# Design review: an antibody Fv against a Bradyrhizobium cupin domain-containing protein

Target sequence: MQQAVRDSSRIYEVERRSYYAARPGFRIAEMQISPTQCVPWHHHNEVQDTFYVISGKIRVTTRDPDEEVCLSVGQTYAVRPGRPHRVTNAGDSSAVFLVLQGLGDYDFVGLS

Starting design: VH: QVQLQHSGGGLEQPGGSLRISCAASGFTVSSYYMSWVRQAPGKGLQWVSTISPSGSSTHYADSVRGRFTVSRDTSKNMVYLQMNSLRVEDTALYYCVKEYDYDSFWGQGTLVTVSS VL: DIQMTQSPATLSVSPGETVTLSCRASQSVLGFYAWYRHKAGQAPMILVSGLASHLSGAPARFSGSGYGTEFTLTITSLQSEDFAVYYCLQEGDNYDTFGQGTKVEVK

The predicted pose of the binder on its target:
């Protein structure tokens, strides 16, 4: 059974998170992470995550299949619904990126 | 098995100070956002304060900002609320709350009474 | 801080009725709002999130609508466990703000 998640900020810590949109069906968040912070392993049952790097560098690591993609400013990457992934900072300074999430009901299914 | 045991409540005068505590068992306080929520007699719930898992980010309702400080001791698995410059309107049953997903776990609370 | 104002304060109704509760935020919270049912001695139960079309653990008789500053909770065919206090809550960013509550009581 899918469990709804109120807000991912209550699951893991980042330097800054703000939203341009947040409603049923999609979200647009701007996130800032330090070199040691990450979005932990998780998947979404319905939404696709689409990342767009504003500054710094991030690393998106996935399963099914296993992939690792480093993104620099202006680059994007999409993770389909159900695909496990993790986002880490790939540089030595804060990274800022957008996460576009949709379409579908948002959830955060953590993987330990 | 998850438990939140409160202590430290009592009677204080306006302008006084009090520290209330919440001892957690069955989970590690540094893995979750922890909040204080209060309920004044005959009133509804009022969020008071939240502390992030790392402890580096703390947040307060307008009515308590500058007077209350949320903190924790991870070695003892405890969450604290230091309440300074107490006012009569701070009289309430204070709960600590473990926050995750759409579940929250609430203890029984500790009563703080502020009167002269 | 963002204020959440609920109306009415108290609602007296009979089982089986349909009721609508209202909540207003002092500034936009986008879809970062929720409705909770709180029965004395129990943890609040989430009924509606403005971020989901339906919560799988919530009874189907509860539905919400609204975005930004104005929100409603509709309870169709009110059951005995629904006589309780209802809170709207904004849960965006770094803090929560509860409304003052709406008590739904038996007529």
């Amino acid at each position: 059974m899918q469990q709804a998640v109120r807000d991912s900020s209550r699951i893991y810590e980042v330097e800054r998170r703000s939203y341009y949109a947040a409603r049923p069906g999609f979200r647009i968040a701007e996130m800032q992470i330090s070199p040691t912070q990450c979005v932990p392993w998780h998947h979404h049952n319905e939404v696709q995550d689409t990342f767009y790097v504003i500054s710094g560098k991030i690393r998106v690591t996935t399963r099914d299949p296993d992939e690792e993609v480093c993104l620099s400013v202006g680059q994007t990457y999409a993770v389909r619904p159900g695909r496990p992934h993790r986002v880490t900072n790939a540089g030595d300074s804060s990274a800022v990126f957008l996460v576009l999430q949709g379409l579908g009901d948002y959830d955060f299914v953590g993987l330990s | 098995q998850v438990q939140l045991q409160h202590s430290g409540g009592g009677l204080e005068q306006p302008g006084g100070s009090l520290r209330i505590s919440c001892a957690a068992s069955g989970f590690t306080v540094s893995s979750y956002y922890m909040s204080w929520v209060r309920q004044a007699p005959g009133k509804g719930l009022q969020w008071v304060s939240t502390i992030s898992p790392s402890g580096s980010s703390t947040h307060y309702a307008d009515s308590v900002r500058g007077r209350f400080t949320v903190s924790r001791d991870t070695s003892k698995n405890m969450v604290y609320l230091q309440m300074n410059s107490l006012r009569v309107e701070d009289t309430a049953l204070y709960y600590c709350v473990k926050e995750y997903d759409y579940d929250s776990f609430w203890g029984q609370g500790t009563l703080v009474t502020v009167s002269s | 801080d963002i204020q959440m104002t609920q109306s009415p304060a108290t609602l007296s109704v009979s089982p089986g009725e349909t009721v609508t509760l209202s909540c207003r935020a002092s500034q936009s919270v986008l879809g970062f709002y929720a409705w909770y049912r709180h029965k004395a001695g129990q943890a609040p139960m989430i009924l509606v999130s403005g971020l989901a079309s339906h919560l799988s653990g919530a009874p189907a008789r509860f539905s919400g609508s609204g975005y930004g500053t104005e929100f409603t909770l509709t309870i169709t065919s009110l059951q005995s466990e629904d006589f309780a206090v209802y809170y709207c809550l904004q849960e965006g960013d770094n803090y929560d703000t509860f409304g003052q509550g709406t008590k739904v009581e038996v007529k």

Antibody residues carry the prefix H: or L: for the heavy or light chain and are numbered sequentially along each chain. Residues without a prefix belong to the target.

The site lay mainly on the cupin's N-terminal loop and the strand region after it. In the starting design, H:Ser52, H:Ser54 and H:Ser56 hydrogen bonded to Glu13, while H:Glu99 and L:Asp96 formed salt bridges with Arg6 and Arg10. CDR-L1 covered Tyr19, Ala21 and Ala22, and CDR-L2 reached Asp105 in a separate loop. All structures were computed, and each change in binding is a model's assessment of the interface rather than a measurement.

## The light-chain loops and the edge of CDR-H1

The design with L:A52V outperformed the start in silico and became the working design. L:Ala52 had only grazed Pro24 and Asp105, whereas valine packed against Asp105. Its two extra methyl groups probably filled spare room, outweighing the loss of the salt bridge between L:Asp96 and Arg6.

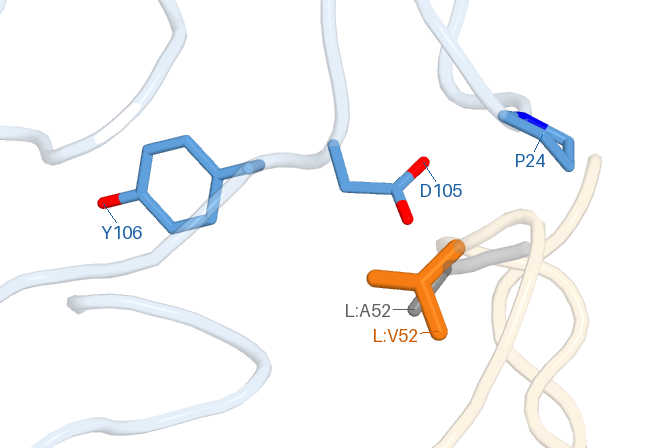
L:A52V beside Pro24, Asp105 and Tyr106, with the old side chain in gray, the new one in orange and target residues in blue. Dashes in these pictures mark polar contacts in a single prediction; only those that persist from model to model count as bonds in the text.

With L:L30S, predicted binding was weaker. Leucine had rested on Tyr19 and Ala22, but serine kept only a faint contact with Ala22. A small polar side chain seemed a poor cover for this nonpolar patch, and leucine stayed.

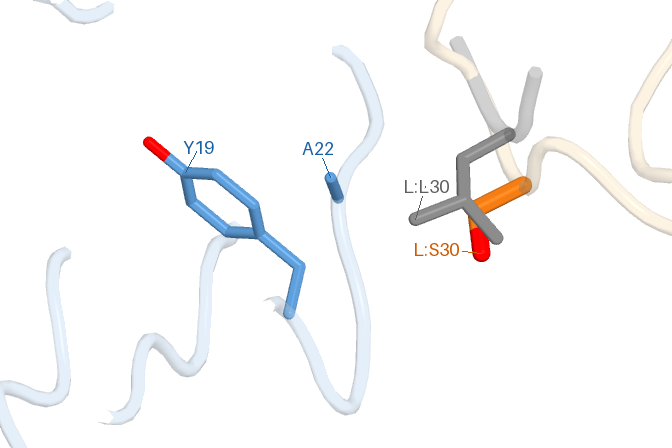
L:L30S beside Tyr19 and Ala22.

H:Y32R left predicted binding about the same and was not kept. Neither side chain held a lasting contact with the target, and new packing of H:Tyr102 on Val5 brought no evident benefit.

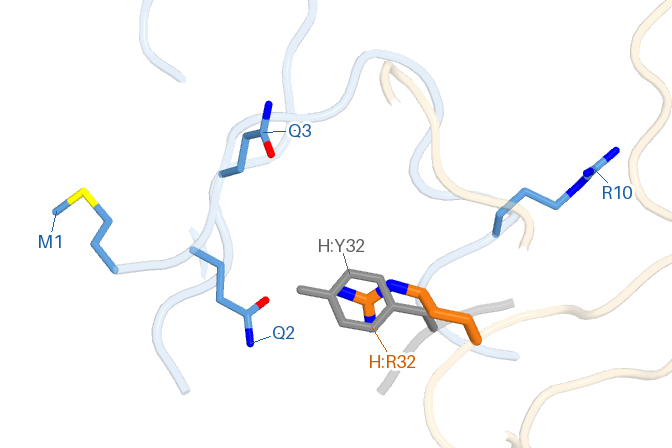
H:Y32R with Met1, Gln2, Gln3 and Arg10.

## The Arg10 and Glu13 patch

Combining H:S54D with L:S49G made predicted binding far weaker, and both were dropped. H:Ser54 had hydrogen bonded to Glu13, while the framework residue L:Ser49 had no stable target contact. The variant could not be placed reliably, so its contacts were unknown. Aspartate may have repelled Glu13, or glycine may have loosened the framework.

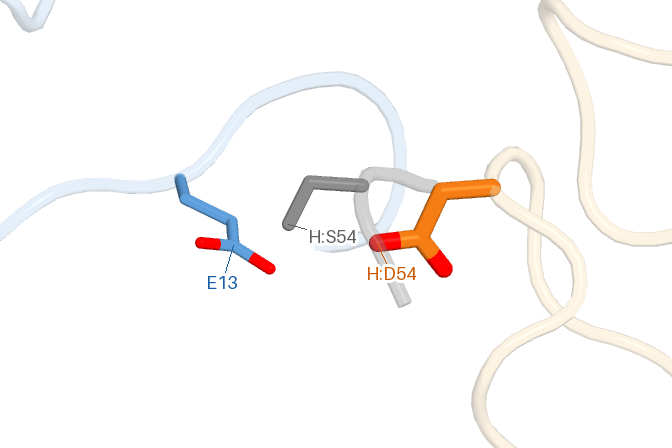
H:S54D beside Glu13.

H:Y33F performed on a par with the working design in silico and was not adopted at this step. Tyrosine had packed on Arg10; phenylalanine also reached Ser9 and Tyr12, and H:Glu99 and L:Asp96 gained salt bridges to Arg6. The hydroxyl appeared dispensable, though the added contacts gave no advantage.

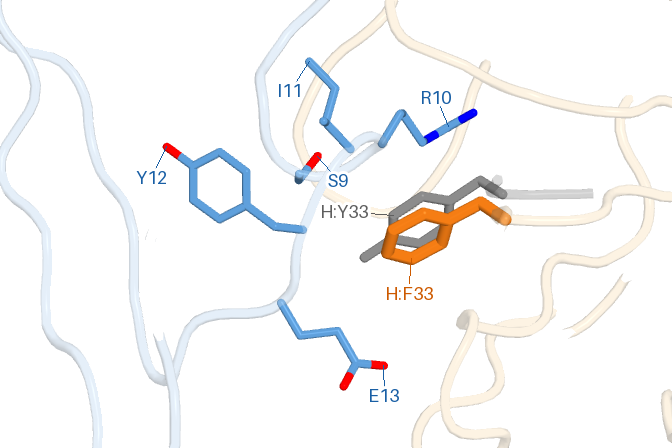
H:Y33F with the target stretch from Ser9 to Glu13.

## Around Arg6, Ala22 and Asp105

After L:A34P, predicted binding was essentially unchanged, so alanine stayed. Alanine had not engaged the target, and proline only brushed Arg6. The Fv shifted, bringing L:Phe32 onto Ser9, L:Leu51 onto Arg23 and L:Leu55 onto Arg6. Ala22 lost its backbone hydrogen bond to L:Gly31 and its packing with L:Phe32, so gains and losses may have cancelled.

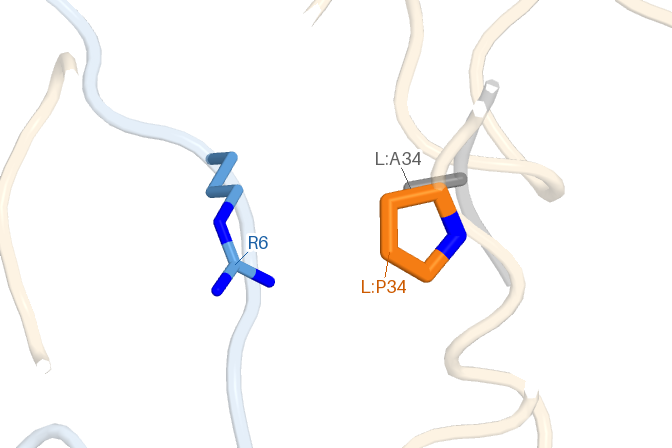
L:A34P near Arg6, with the old binder laid onto the new pose.

The design carrying L:G31W and L:E91W underperformed severely in silico and was discarded. L:Gly31 had bonded backbone to backbone with Ala22, and L:Glu91 had lightly touched Arg6. No trustworthy pose emerged for the variant. Crowding by the large indole rings was plausible, but neither mutation could be singled out.

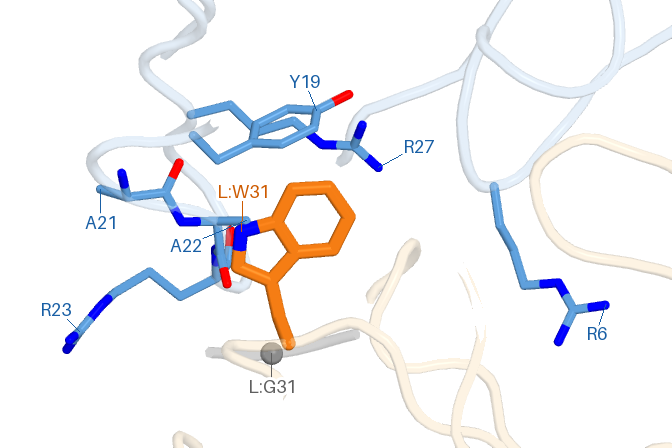
L:G31W near Tyr19, Ala21, Ala22 and Arg23, with the variant laid onto the earlier design's pose.

H:F27R with L:S53D made little difference to predicted binding, and neither was retained. Heavy-chain position 27 had no steady partner before or after. L:Ser53 had hydrogen bonded to Asp105 through both backbone and side chain; in the shifted pose, aspartate merely skimmed Pro24, and L:Val52 also left Asp105. Like charges may have pushed apart, but the contacts did not explain why this cost so little.

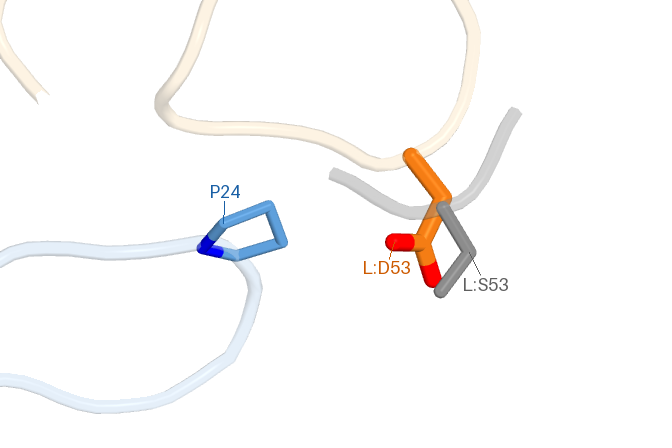
L:S53D near Pro24, with the old binder overlaid on the new pose.

H:T28I roughly matched the working design in silico and was set aside. Neither threonine nor isoleucine engaged the target consistently, as would fit a position outside the interface.

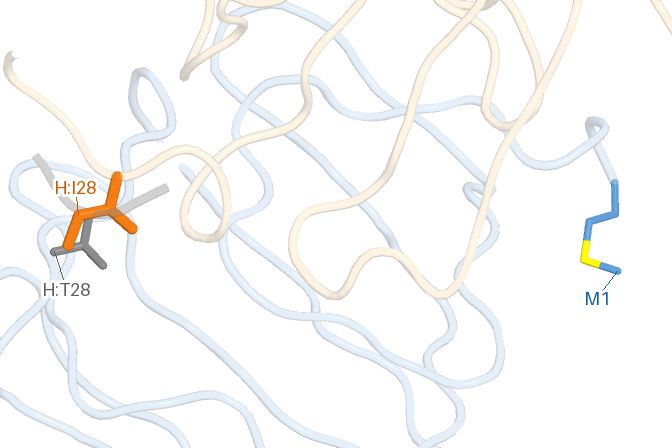
H:T28I with Met1.

Predicted binding was far weaker when L:G31W was paired with L:D96Y, and the pair was rejected. The original residues had supplied the backbone bond to Ala22 and a salt bridge to Arg10, and the variant's placement was uncertain. Both designs with L:Trp31 fared badly, which suggested little room there, although removing the charge opposite Arg10 could also have hurt.

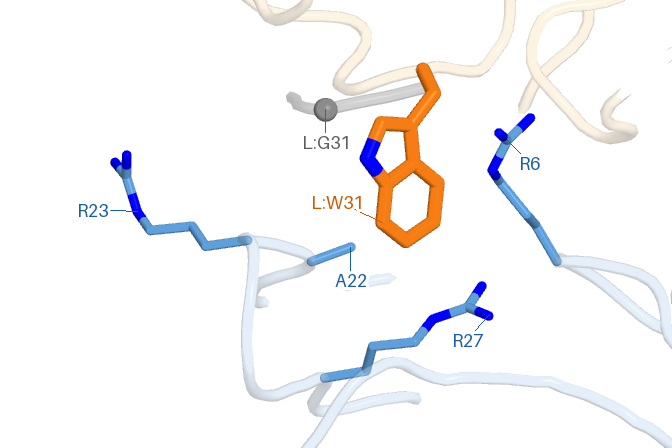
L:G31W with Arg6, Ala22, Arg23 and Arg27.

## CDR-H3 and the light-chain face

H:Y102F together with L:G50Q underperformed in silico and went no further. Phenylalanine packed on Arg6 as tyrosine had. Glutamine pressed on Ala22, where glycine had only skirted Ala22 to Pro24. The Fv moved: L:Asp93 gained contacts with Arg16 and Arg17, but L:Gly31 lost its bond to Ala22, and L:Phe32 left Tyr19 and Ala22. The longer glutamine may have displaced CDR-L1, though it was not tested alone.

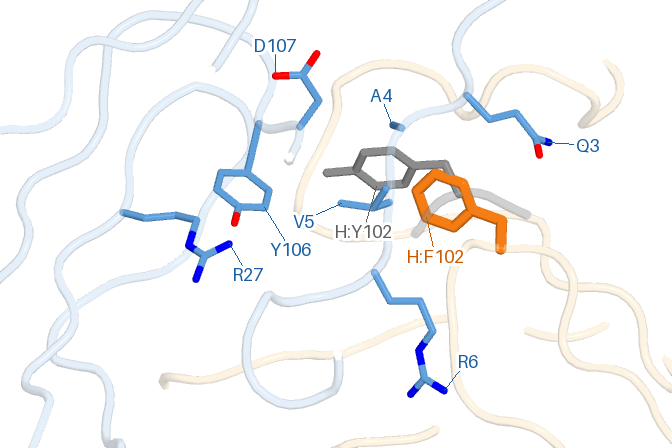
H:Y102F with target residues including Ala4, Val5 and Arg6.

With H:D101T, predicted binding held about level, and aspartate remained. It had packed on Val5 and Arg6, bonded to the backbone of Arg6 and Asp7, and formed a salt bridge with Arg6. Threonine kept none of this, while L:Leu30 picked up Ala21 in a shifted pose. The contacts did not account for so mild a result.

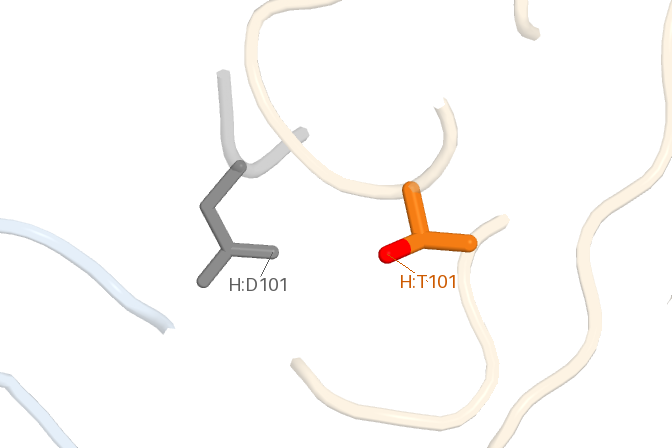
H:D101T, with the old binder laid onto the new pose and no target residue close enough to draw.

L:L30Y plus L:S53G gave much weaker predicted binding, leaving the working design as it was. Tyrosine scarcely met Ala22, where leucine had covered both it and Tyr19. Glycine gave up serine's hydrogen bonds to Asp105, and the L:Gly31 bond to Ala22 and L:Val52 packing on Asp105 also disappeared. Loosening both light-chain patches at once was a likely cause.

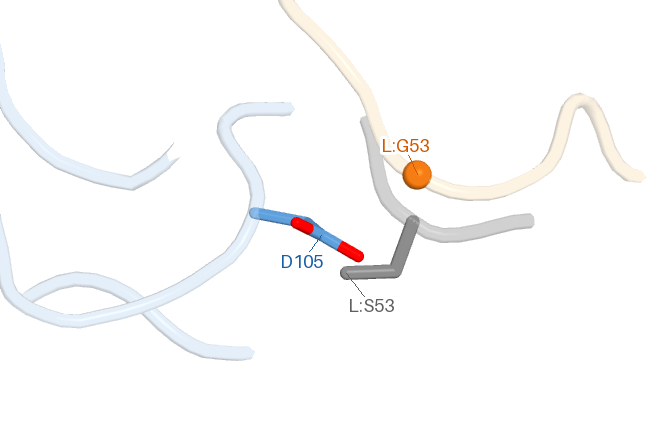
L:S53G beside Asp105, with the old binder placed on the new pose.

## The stretch from Arg10 to Val14

H:Y33F, this time with L:F32L, outperformed the working design in silico, and both mutations were carried forward. The heavy-chain ring extended its packing from Arg10 to Tyr12 and Glu13, while leucine preserved the contacts with Tyr19 and Ala22. As the pose adjusted, H:Glu99 paired with Arg6, L:Leu30 reached Ala21, and L:Leu51 moved from Ala22 to Tyr106. Since H:Y33F alone had been neutral, the gain probably came from the smaller leucine letting the Fv settle, alone or in concert with the new ring.

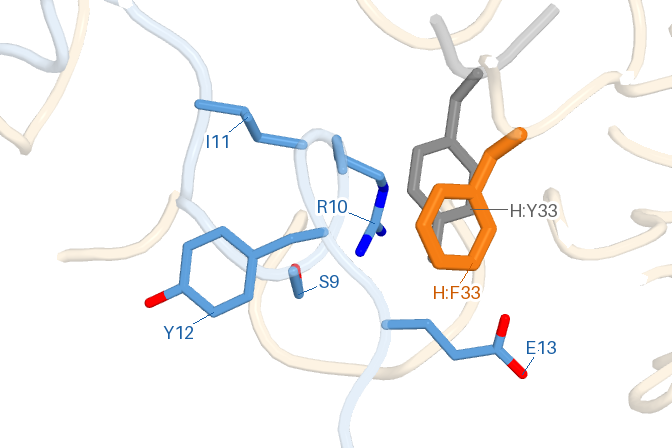
H:Y33F beside Ser9, Arg10, Ile11, Tyr12 and Glu13.

The design with H:F33L and L:S53Y underperformed by a wide margin in silico and was not kept. Leucine held Arg10 but lost Tyr12 and Glu13, and tyrosine lay against Pro24 in place of serine's bonds to Asp105. Other contacts rearranged, including loss of the H:Glu99 salt bridge to Arg6. Losing the broad ring face, adding bulk near Asp105, or both could have been responsible.

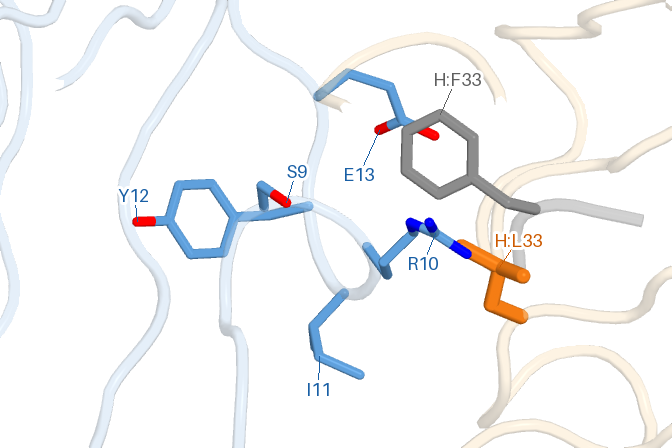
H:F33L with the target stretch from Ser9 to Glu13.

Predicted binding was stronger with H:S57R and H:D103Y, and both entered the working design. Serine had hardly reached Glu13, whereas the longer arginine hydrogen bonded to the backbone of Val14. Heavy-chain position 103 made no stable contact in either form, but nearby H:Asp101 gained a hydrogen bond and salt bridge to Arg6, and H:Tyr102 packed on Asp7. Meanwhile H:Glu99 lost Arg6, L:Leu51 lost Tyr106, and L:Asp93 lost a bond to Arg10. Arginine's reach or a reshaped CDR-H3 may have helped; the two were not separated.

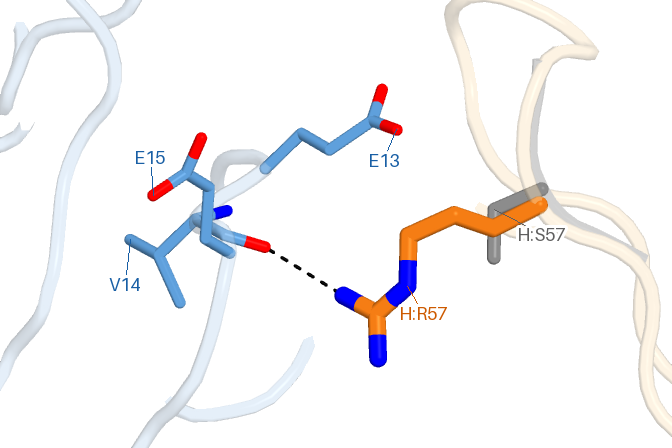
H:S57R beside Glu13, Val14 and Glu15.

## The whole interface

The best design combined L:A52V, H:Y33F, L:F32L, H:S57R and H:D103Y. Its predicted binding was far stronger than that of the start, and its interface was modelled with confidence.

Final design: VH: QVQLQHSGGGLEQPGGSLRISCAASGFTVSSYFMSWVRQAPGKGLQWVSTISPSGSRTHYADSVRGRFTVSRDTSKNMVYLQMNSLRVEDTALYYCVKEYDYYSFWGQGTLVTVSS VL: DIQMTQSPATLSVSPGETVTLSCRASQSVLGLYAWYRHKAGQAPMILVSGLVSHLSGAPARFSGSGYGTEFTLTITSLQSEDFAVYYCLQEGDNYDTFGQGTKVEVK

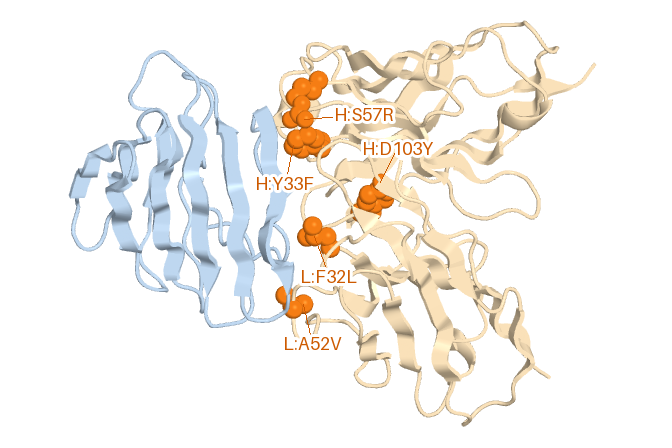
The final complex, with the target in pale blue, the binder in pale orange and side chains that differ from the start as orange spheres.

Along the N-terminal loop, the predictions favored an aromatic ring at H:Phe33 against Arg10, Tyr12 and Glu13, and a long hydrogen bond donor at H:Arg57, tested only alongside H:Tyr103. The best model kept small hydroxyl side chains at H:Ser52, H:Ser54 and H:Ser56 around Glu13. Acids faced the arginines, H:Glu99 and L:Asp96 at Arg10 and H:Asp101 at Arg6, although the last had been replaceable earlier.

On the light chain, the predictions favored medium-sized aliphatic residues: L:Leu30 and L:Leu32 over Tyr19 and Ala22, and L:Val52 against Asp105. L:Gly31 and L:Ser53 supplied hydrogen bonds, though each lost them in one design without penalty.

The clearest thing to avoid was serine in place of L:Leu30. Paired mutations also cautioned, less specifically, against an acid beside Glu13, loss of the H:Phe33 ring, glycine at L:Ser49 or L:Ser53, and added bulk at light-chain positions 30, 31, 50, 53, 91 and 96. Mutations at heavy-chain positions 27, 28 and 32, which made no lasting target contact, offered no predicted gain.